The target was a non-specific serine/threonine protein kinase from Bilateria.

Target sequence: MLELIEVNGTPGSQLSTPRSGKSPSPSPTSPGSLRKQRSSQHSGSSTSLASTKVCSSMDENDGPGEEVLEEGFQVPASIAERYKVGRTIGDGNFAIVKECIERSTGREYALKIIKKSKCRGKEHMIQNEVSILRRVKHPNIVLLIEEMDMPTELYLVMELVKGGDLFDAITSTNKYTERDASGMLYNLASAIKYLHSLNIVHRDIKPENLLVYEHQDGSKSLKLGDFGLATIVDGPLYTVCGTPTYVAPEIIAETGYGLKVDIWAAGVITYILLCGFPPFRGSGEDQEVLFDQILMGQVDFPSPYWDNVSDSAKELITMMLQVDVDQRFSALQVLEHPWVN

Starting binder sequence: MSLKEYLKELYEELKEKFDDVSLEEKEKSLDLYLKTKDGREFLFRYYFSEFPPVIYIYNLDDPDKGYNIYKDVDGNLVQLDYDGNKVKLRLN

Predicted complex (target, then binder):
């Protein structure tokens, strides 16, 4: 336990001792600042798939939500007669997600309940998310089954993915191989390629928004969710949004951005899958340190954490994390790379 | 062991060695406060929703100095200062 922390006169302890390692990593020396708030994600299964998260882990102070629905909340009778509503499996600033069973078929779904009173001033974002969800159908994207618009809530019946999110999967296991990581990147890049073929940018690709689907043969794949920040690209975008750890430099620079911000986020995720820490690191409270590192875009692969990772993986990550957008890989180039292919 | 569990076990060890140690679970984080015998103050903060999981170590006497603790893929702890150097934190 105290391998990293030495107390005078009492080195080490009976606490769990992780294996030690040294890894010099360059970081800016900028002062720390307040940690940026996240949407109301907690421990356990993530609601990021179903959350109508506002554009904000970089600039948003909607605050951590209190419970979206009051205790004792009941769904409308018209919904309850079609769906047996079960336990809560996630929550967010504007929404709560519950399991449900369609009574006529016995099929399980996720029911996302969006409280309209909490979306005041942001109705365009909700309509945009739903309009995009109607358009997308891909094995690596969580499917919208139907929507039910009620006076005080919006109900979205969505594909249920029981494996939790990639956040949970990584925190619950200590051993991800390069084969595991490449398979996950294959799923993610396939979803991104599909979205980009429709000129849709997701803008919030992160582990909380990647659900783990288990197939009947025991194999696993990823499904991308949470389209609350997604939009059609019709020229350069300038809105600063996303989650700081995963945000591309052109978003921070406000020079105009497009589809390839999603590739950058996928590159960050791939880096984390292979070593457990992000390529760009701040002090938590001060985003300036983190943003300066992202803008510089210098990716290193520190020893000993990267010593047993192939050069092929490092090359691909380098090409996904190019500051120059014209040099950054497309989703197709990621899928064609030997490490993925 | 999770970083949350690591922070709780660190609290149990530090409270046996220092007089000014507290652990507080807040809405978004688990916070360990420590004042060392030589008067330095530290805040160890684990945010429940941050990915990858991380413990931030704030030096309350010098905001330009601090550390981040991560876990690598083998479960080993990685502690980096803000310059990216691997360091041990020494307490009196």
């Amino acid at each position: 336990m105290l391998e990293l922390i030495e107390v005078n006169g009492t080195p080490g302890s009976q606490l769990s001792t992780p294996r030690s390692g040294k890894s010099p990593s360059p970081s800016p020396t900028s002062p720390g600042s307040l940690r940026k708030q996240r949407s109301s994600q907690h421990s356990g299964s993530s609601t990021s798939l179903a959350s109508t998260k506002v554009c904000s882990s970089m600039d948003e102070n909607d605050g951590p939500g209190e419970e979206v629905l009051e205790e004792g909340f009941q769904v409308p009778a018209s919904i309850a007669e079609r769906y047996k509503v079960g336990r809560t499996i996630g929550d967010g600033n504007f929404a709560i997600v519950k399991e449900c069973i369609e009574r006529s078929t016995g099929r399980e779904y996720a029911l996302k309940i969006i409280k309209k009173s909490k979306c005041r001033g942001k109705e365009h974002m909700i309509q945009n998310e739903v309009s995009i969800l109607r358009r997308v159908k891909h094995p690596n994207i969580v499917l919208l089954i139907e929507e039910m618009d009620m006076p005080t809530e919006l109900y979205l019946v969505m594909e249920l993915v029981k494996g939790g999110d990639l956040f949970d999967a990584i925190t619950s296991t200590n051993k991800y191989t390069e084969r595991d990581a490449s398979g996950m990147l294959y799923n993610l890049a396939s979803a991104i390629k599909y979205l980009h073929s429709l000129n849709i940018v997701h803008r919030d690709i992160k582990p909380e928004n990647l659900l783990v689907y288990e197939h009947q043969d025991g194999s696993k794949s990823l499904k991308l969710g949470d389209f609350g920040l997604a939009t059609i690209v019709d020229g350069p975008l300038y809105t600063v949004c996303g989650t700081p750890t995963y945000v591309a430099p052109e978003i921070i620079a406000e020079t105009g951005y497009g589809l390839k911000v999603d590739i950058w986020a996928a590159g960050v995720i791939t880096y984390i899958l292979l070593c457990g820490f992000p390529p760009f690191r701040g002090s938590g409270e001060d985003q300036e340190v983190l943003f300066d590192q992202i803008l510089m875009g210098q990716v290193d692969f520190p020893s000993p954490y990267w010593d047993n990772v192939s050069d092929s993986a490092k090359e691909l990550i380098t090409m996904m994390l190019q500051v120059d957008v014209d040099q950054r890989f497309s989703a197709l180039q990621v899928l064609e790379h030997p490490w993925v292919n | 062991m999770s970083l949350k569990e690591y922070l709780k076990e660190l609290y149990e060890e530090l409270k046996e060695k220092f007089d000014d140690v507290s652990l507080e679970e807040k809405e978004k984080s688990l916070d360990l406060y420590l004042k060392t015998k030589d008067g330095r103050e530290f805040l160890f903060r684990y945010y429940f929703s941050e990915f990858p999981p991380v413990i931030y170590i704030y030096n309350l006497d010098d905001p330009d100095k601090g550390y981040n603790i991560y876990k690598d893929v083998d479960g080993n702890l990685v502690q980096l200062d803000y310059d990216g150097n691997k360091v041990k934190l020494r307490l009196n």

All structures and binding effects described here were computed, and none was measured.

The first design changed the binder's glutamate 50 to alanine, at a loop position that only grazed the target's Phe167. The predicted outcome was a loss of affinity, leaving the starting binder as the current lead. No reliable binding mode emerged, and so faint a contact does not explain the loss.

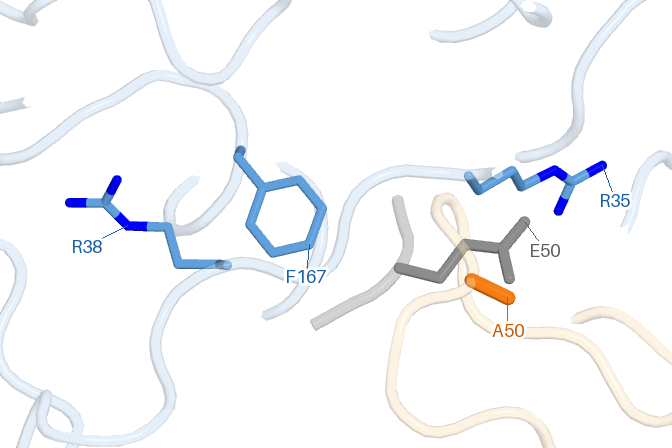
Glutamate 50 to alanine near the target's Arg35, Arg38 and Phe167, with the old side chain gray, the new one orange and target residues blue. The close-ups each come from a single predicted structure, whose polar contacts are dashed; the text counts only contacts that most of the models share.

The next design changed valine 73 to isoleucine, in a binder loop resting on the target's Leu274 and Cys275. The modelled interface was plausibly about as stable as before, and the change was not kept. Isoleucine touched the same residues, suggesting that its extra carbon fitted but added little.

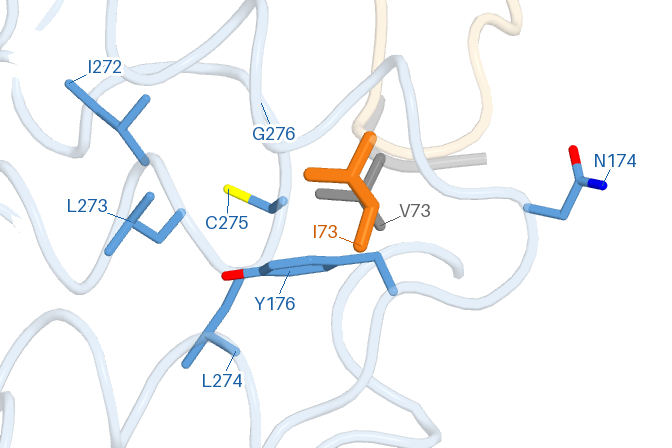
Valine 73 to isoleucine, with the target's Tyr176, Leu274 and Cys275.

Arginine 45 to histidine was paired with tyrosine 82 to glutamine. The binder's Arg45, on a strand, formed a salt bridge with the target's Glu285, while its loop residue Tyr82 lay against the target's Ser283. This design and the current lead were predicted to bind about equally, so the lead stayed. Gln82 still met Ser283, but the salt bridge and two hydrogen bonds to the target's backbone disappeared, suggesting that these were not essential.

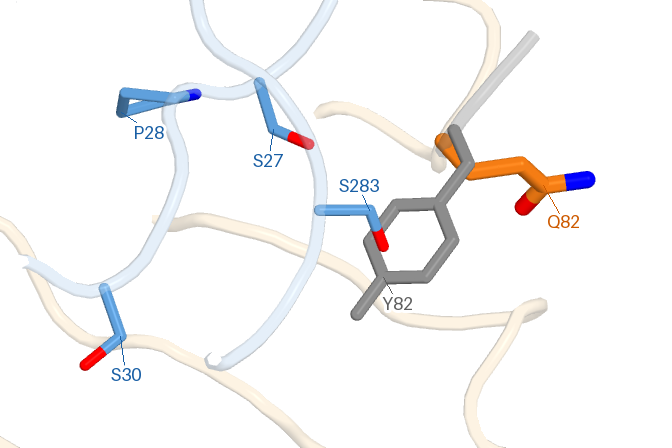
Tyrosine 82 to glutamine, with the target's Pro28 and Ser283.

Glutamate 27 to arginine came with serine 49 to phenylalanine, both in binder loops. Glu27 had no stable target contact, and Ser49 brushed the target's Arg38. The prediction was lower affinity, and the pair was dropped. The design could not be placed confidently on the target; either the charge reversal or the bulky ring may have been responsible.

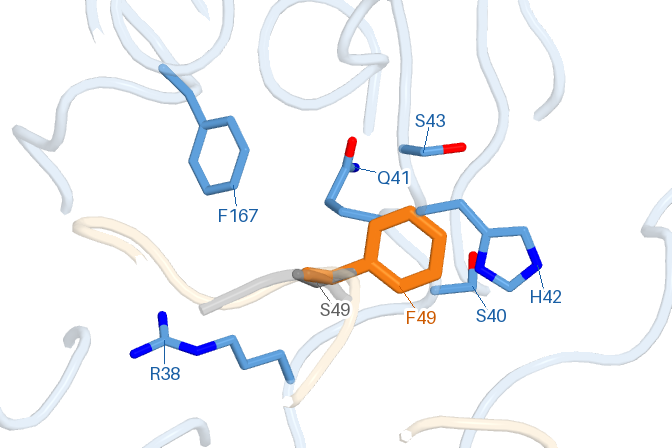
Serine 49 to phenylalanine, overlaid on the earlier pose near the target's Arg38 and Phe167.

Phenylalanine 51 to leucine altered a binder loop residue that nestled against the target's Phe167, Ile170, Thr171 and Pro207. The computed interface was plausibly less stable, and phenylalanine stayed. No dependable pose was found. Leucine is also hydrophobic, but its shorter, branched shape may have fitted this patch poorly.

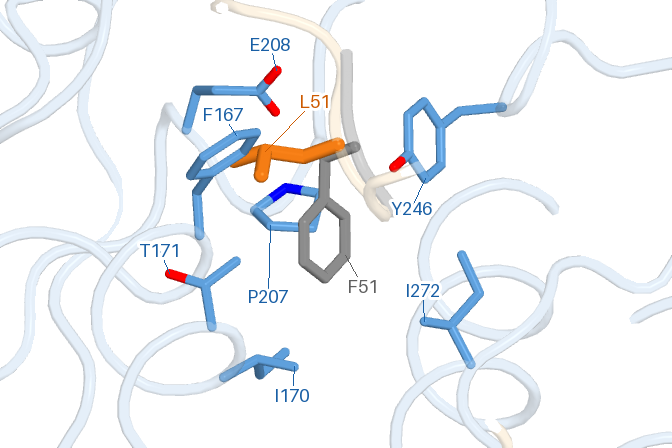
Phenylalanine 51 to leucine, overlaid on the earlier pose with the target's Phe167, Ile170, Thr171 and Pro207.

Another design combined lysine 28 to asparagine with leucine 43 to glycine. The binder's Lys28, in a loop, skimmed the target's Gln37, and its strand residue Leu43 had no lasting target contact. The design was predicted to bind tighter and became the current lead. Neither new residue held the target, but the binder shifted, bringing its Leu10 onto the target's Leu2 while losing two hydrogen bonds. The benefit was probably indirect and cannot be assigned to either change.

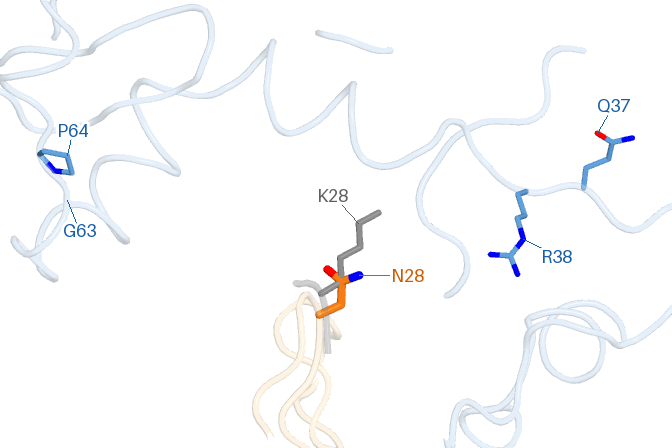
Lysine 28 to asparagine, with the target's Gln37 and Arg38.

Aspartate 72 to asparagine followed, at a binder strand position in light contact with the target's Cys275, Gly276 and Tyr305. The predicted outcome was a large gain of affinity, making this the current lead. Asn72 itself barely reached Cys275 and Gly276, but the binder settled differently: its Tyr58 regained a hydrogen bond to the backbone of the target's Ser283, and its Tyr82 met the target's Gly282. A neutral amide may be easier than a charged carboxylate to hold beside this uncharged surface.

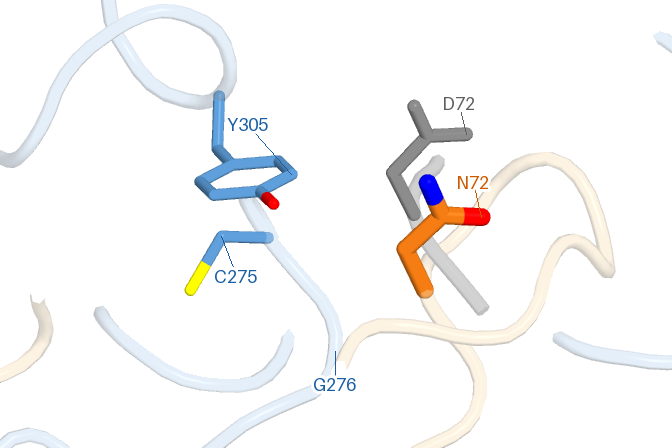
Aspartate 72 to asparagine, with the target's Cys275, Gly276 and Tyr305.

Leucine 60 to tyrosine and aspartate 61 to glutamate changed neighboring binder loop residues, neither in steady contact with the target. The modelled interface was plausibly far less stable, and both changes were discarded. No convincing pose remained, a result the contacts do not account for.

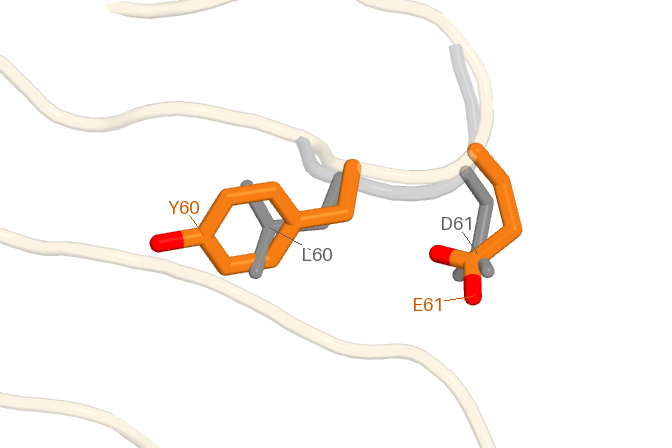
Leucine 60 to tyrosine and aspartate 61 to glutamate, overlaid on the earlier pose, with no target residue close enough to draw.

Glycine 43 to leucine was tried with glutamine 79 to isoleucine, both on binder strands. Gly43 made no steady target contact, whereas Gln79 leaned on the target's Leu4 and hydrogen-bonded to its backbone. The design was predicted to bind much more weakly than the current lead and was set aside. Its placement was uncertain. Isoleucine's side chain cannot form hydrogen bonds, but restoring Leu43 also reversed part of an earlier favorable pair, so either could have mattered.

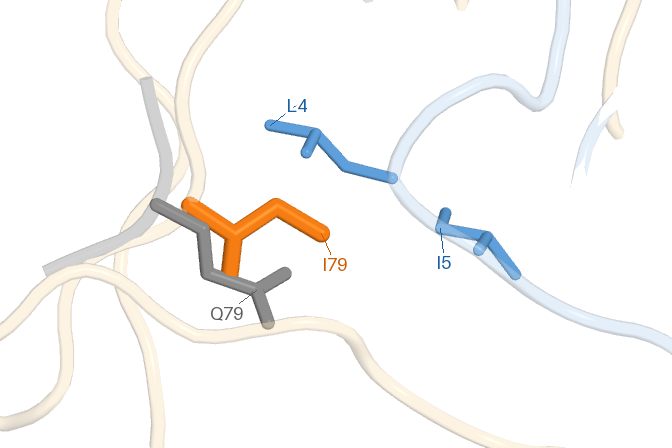
Glutamine 79 to isoleucine, with the target's Leu4 and Ile5.

Phenylalanine 51 to asparagine accompanied valine 78 to isoleucine. In the current lead, Phe51 touched the target's Phe167 and Glu208, and its backbone hydrogen-bonded to the target's Tyr246. The binder's strand residue Val78 sat against the target's Tyr305. A large loss of affinity was predicted, and neither change was kept. No trustworthy pose emerged. A small polar residue probably suited Phe167 poorly, though Ile78 may have contributed.

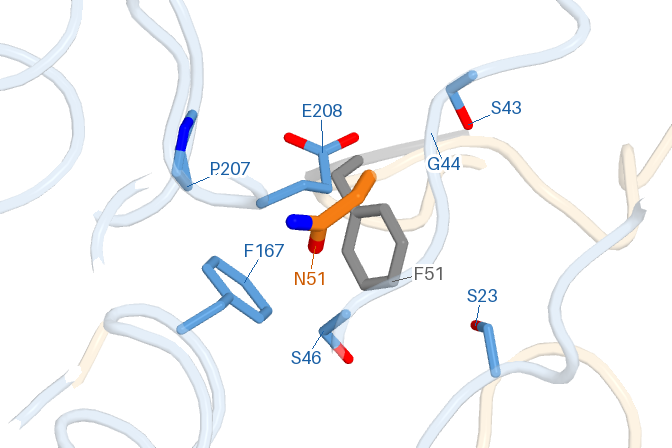
Phenylalanine 51 to asparagine, overlaid on the earlier pose with the target's Phe167, Pro207 and Glu208.

Phenylalanine 51 to methionine was then made alone, replacing the same ring beside the target's Phe167 and Glu208. The computed interface was plausibly more stable, and this design became the current lead. Met51 contacted the target's Asp165, Phe167, Pro207 and Glu208, with backbone hydrogen bonds to Glu208 and Tyr246. The binder's Val73 also reached the target's Ile170 and Tyr176. A long, flexible, unbranched side chain may follow this surface better than a rigid ring or branched leucine, although leucine was tested in an earlier design.

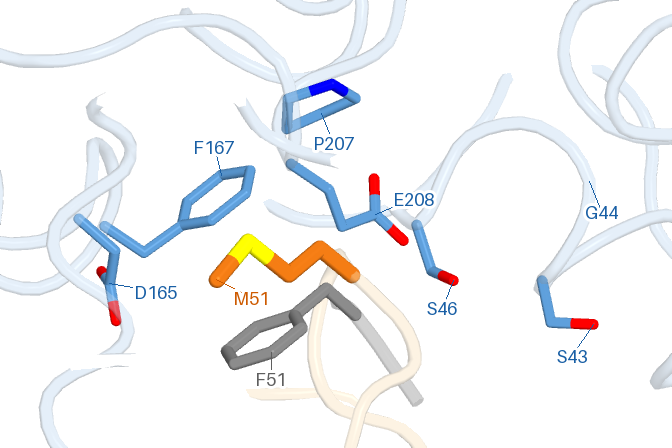
Phenylalanine 51 to methionine, with the target's Asp165, Phe167, Pro207 and Glu208.

Arginine 90 to lysine changed a binder strand residue that formed a salt bridge with the target's Glu6. Predicted binding was about level with the current lead, so arginine stayed. Lysine still touched Glu6 but lost the bridge, and the binder's first helix let go of the target's Met1. Neither interaction appeared decisive.

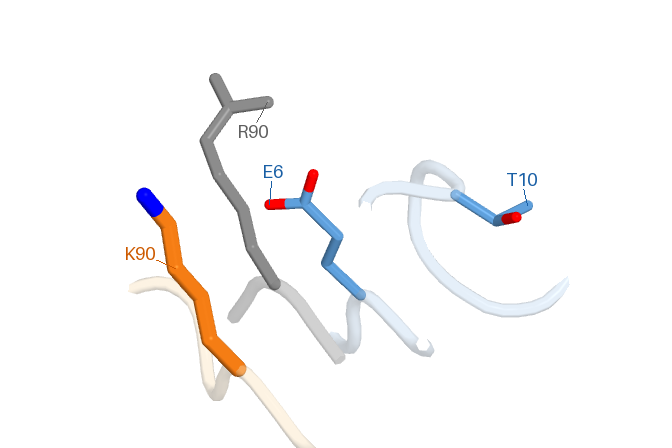
Arginine 90 to lysine, with the target's Glu6 and Thr10.

Leucine 80 to phenylalanine enlarged a binder strand residue lying against the target's Phe277 and Tyr305. The prediction was essentially unchanged affinity, and leucine was retained. The ring kept Phe277 and exchanged Tyr305 for Arg281. Elsewhere, the binder's Tyr47 gained a hydrogen bond to the target's Glu285, while its Met51 and Val73 lost contacts, so gains and losses may have cancelled.

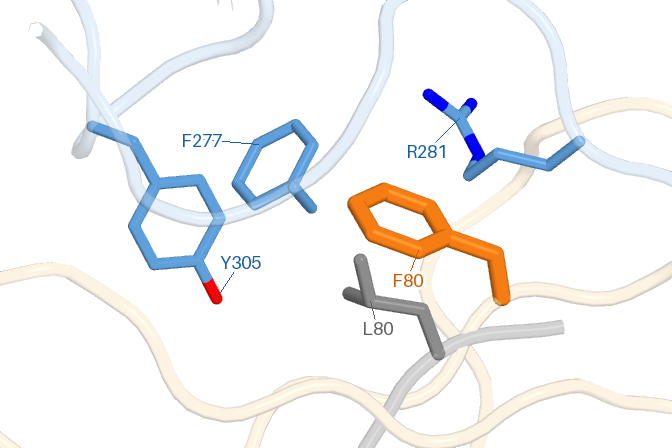
Leucine 80 to phenylalanine, with the target's Phe277, Arg281 and Tyr305.

Proline 52 to aspartate was combined with aspartate 83 to glycine, both in binder loops. Pro52 pressed against the target's Phe167 and Ile272, and the backbone of Asp83 hydrogen-bonded to the target's Arg281. The modelled interface was plausibly much less stable, and the current lead stood. The design had no reliable pose. A charge against hydrophobic residues was probably costly, though glycine could also have loosened its loop.

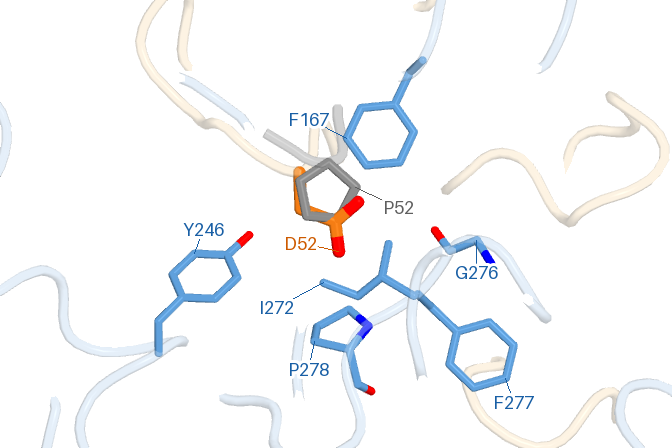
Proline 52 to aspartate, overlaid on the earlier pose with the target's Phe167, Ile272 and Pro278.

The best design overall carried lysine 28 to asparagine, leucine 43 to glycine, phenylalanine 51 to methionine and aspartate 72 to asparagine. It was predicted to bind far better than the starting binder, with a confidently modelled interface.

Final binder sequence: MSLKEYLKELYEELKEKFDDVSLEEKENSLDLYLKTKDGREFGFRYYFSEMPPVIYIYNLDDPDKGYNIYKNVDGNLVQLDYDGNKVKLRLN

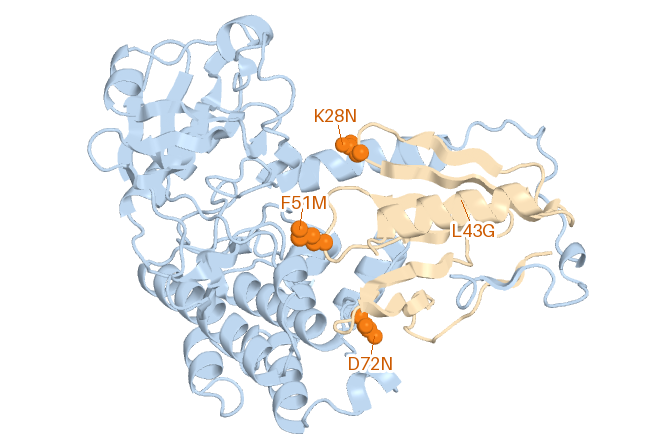
The final complex, with the target pale blue, the binder pale orange and side chains differing from the start as orange spheres.

The predictions favored a hydrophobic binder loop over the target's Phe167, Pro207 and Ile272, with flexible methionine at 51 beside Pro52 and Pro53. They strongly preferred neutral asparagine to aspartate at binder position 72. Valine or isoleucine at 73 suited the target's Leu274 and Cys275, and leucine or phenylalanine at 80 suited its Phe277. The best model also paired the backbone of binder residues 89 and 91 with the target's Leu4, Glu6 and Asn8, and kept hydrogen bonds from the binder's Tyr58 and Gln79 to the target's backbone. Salt bridges from binder positions 45 and 90 appeared dispensable.

The predictions disfavored alanine at binder position 50 and leucine at 51. On weaker evidence from paired changes, they also argued against small polar or charged residues at 51 and 52, isoleucine at 79, and larger side chains at 49, 60 and 61.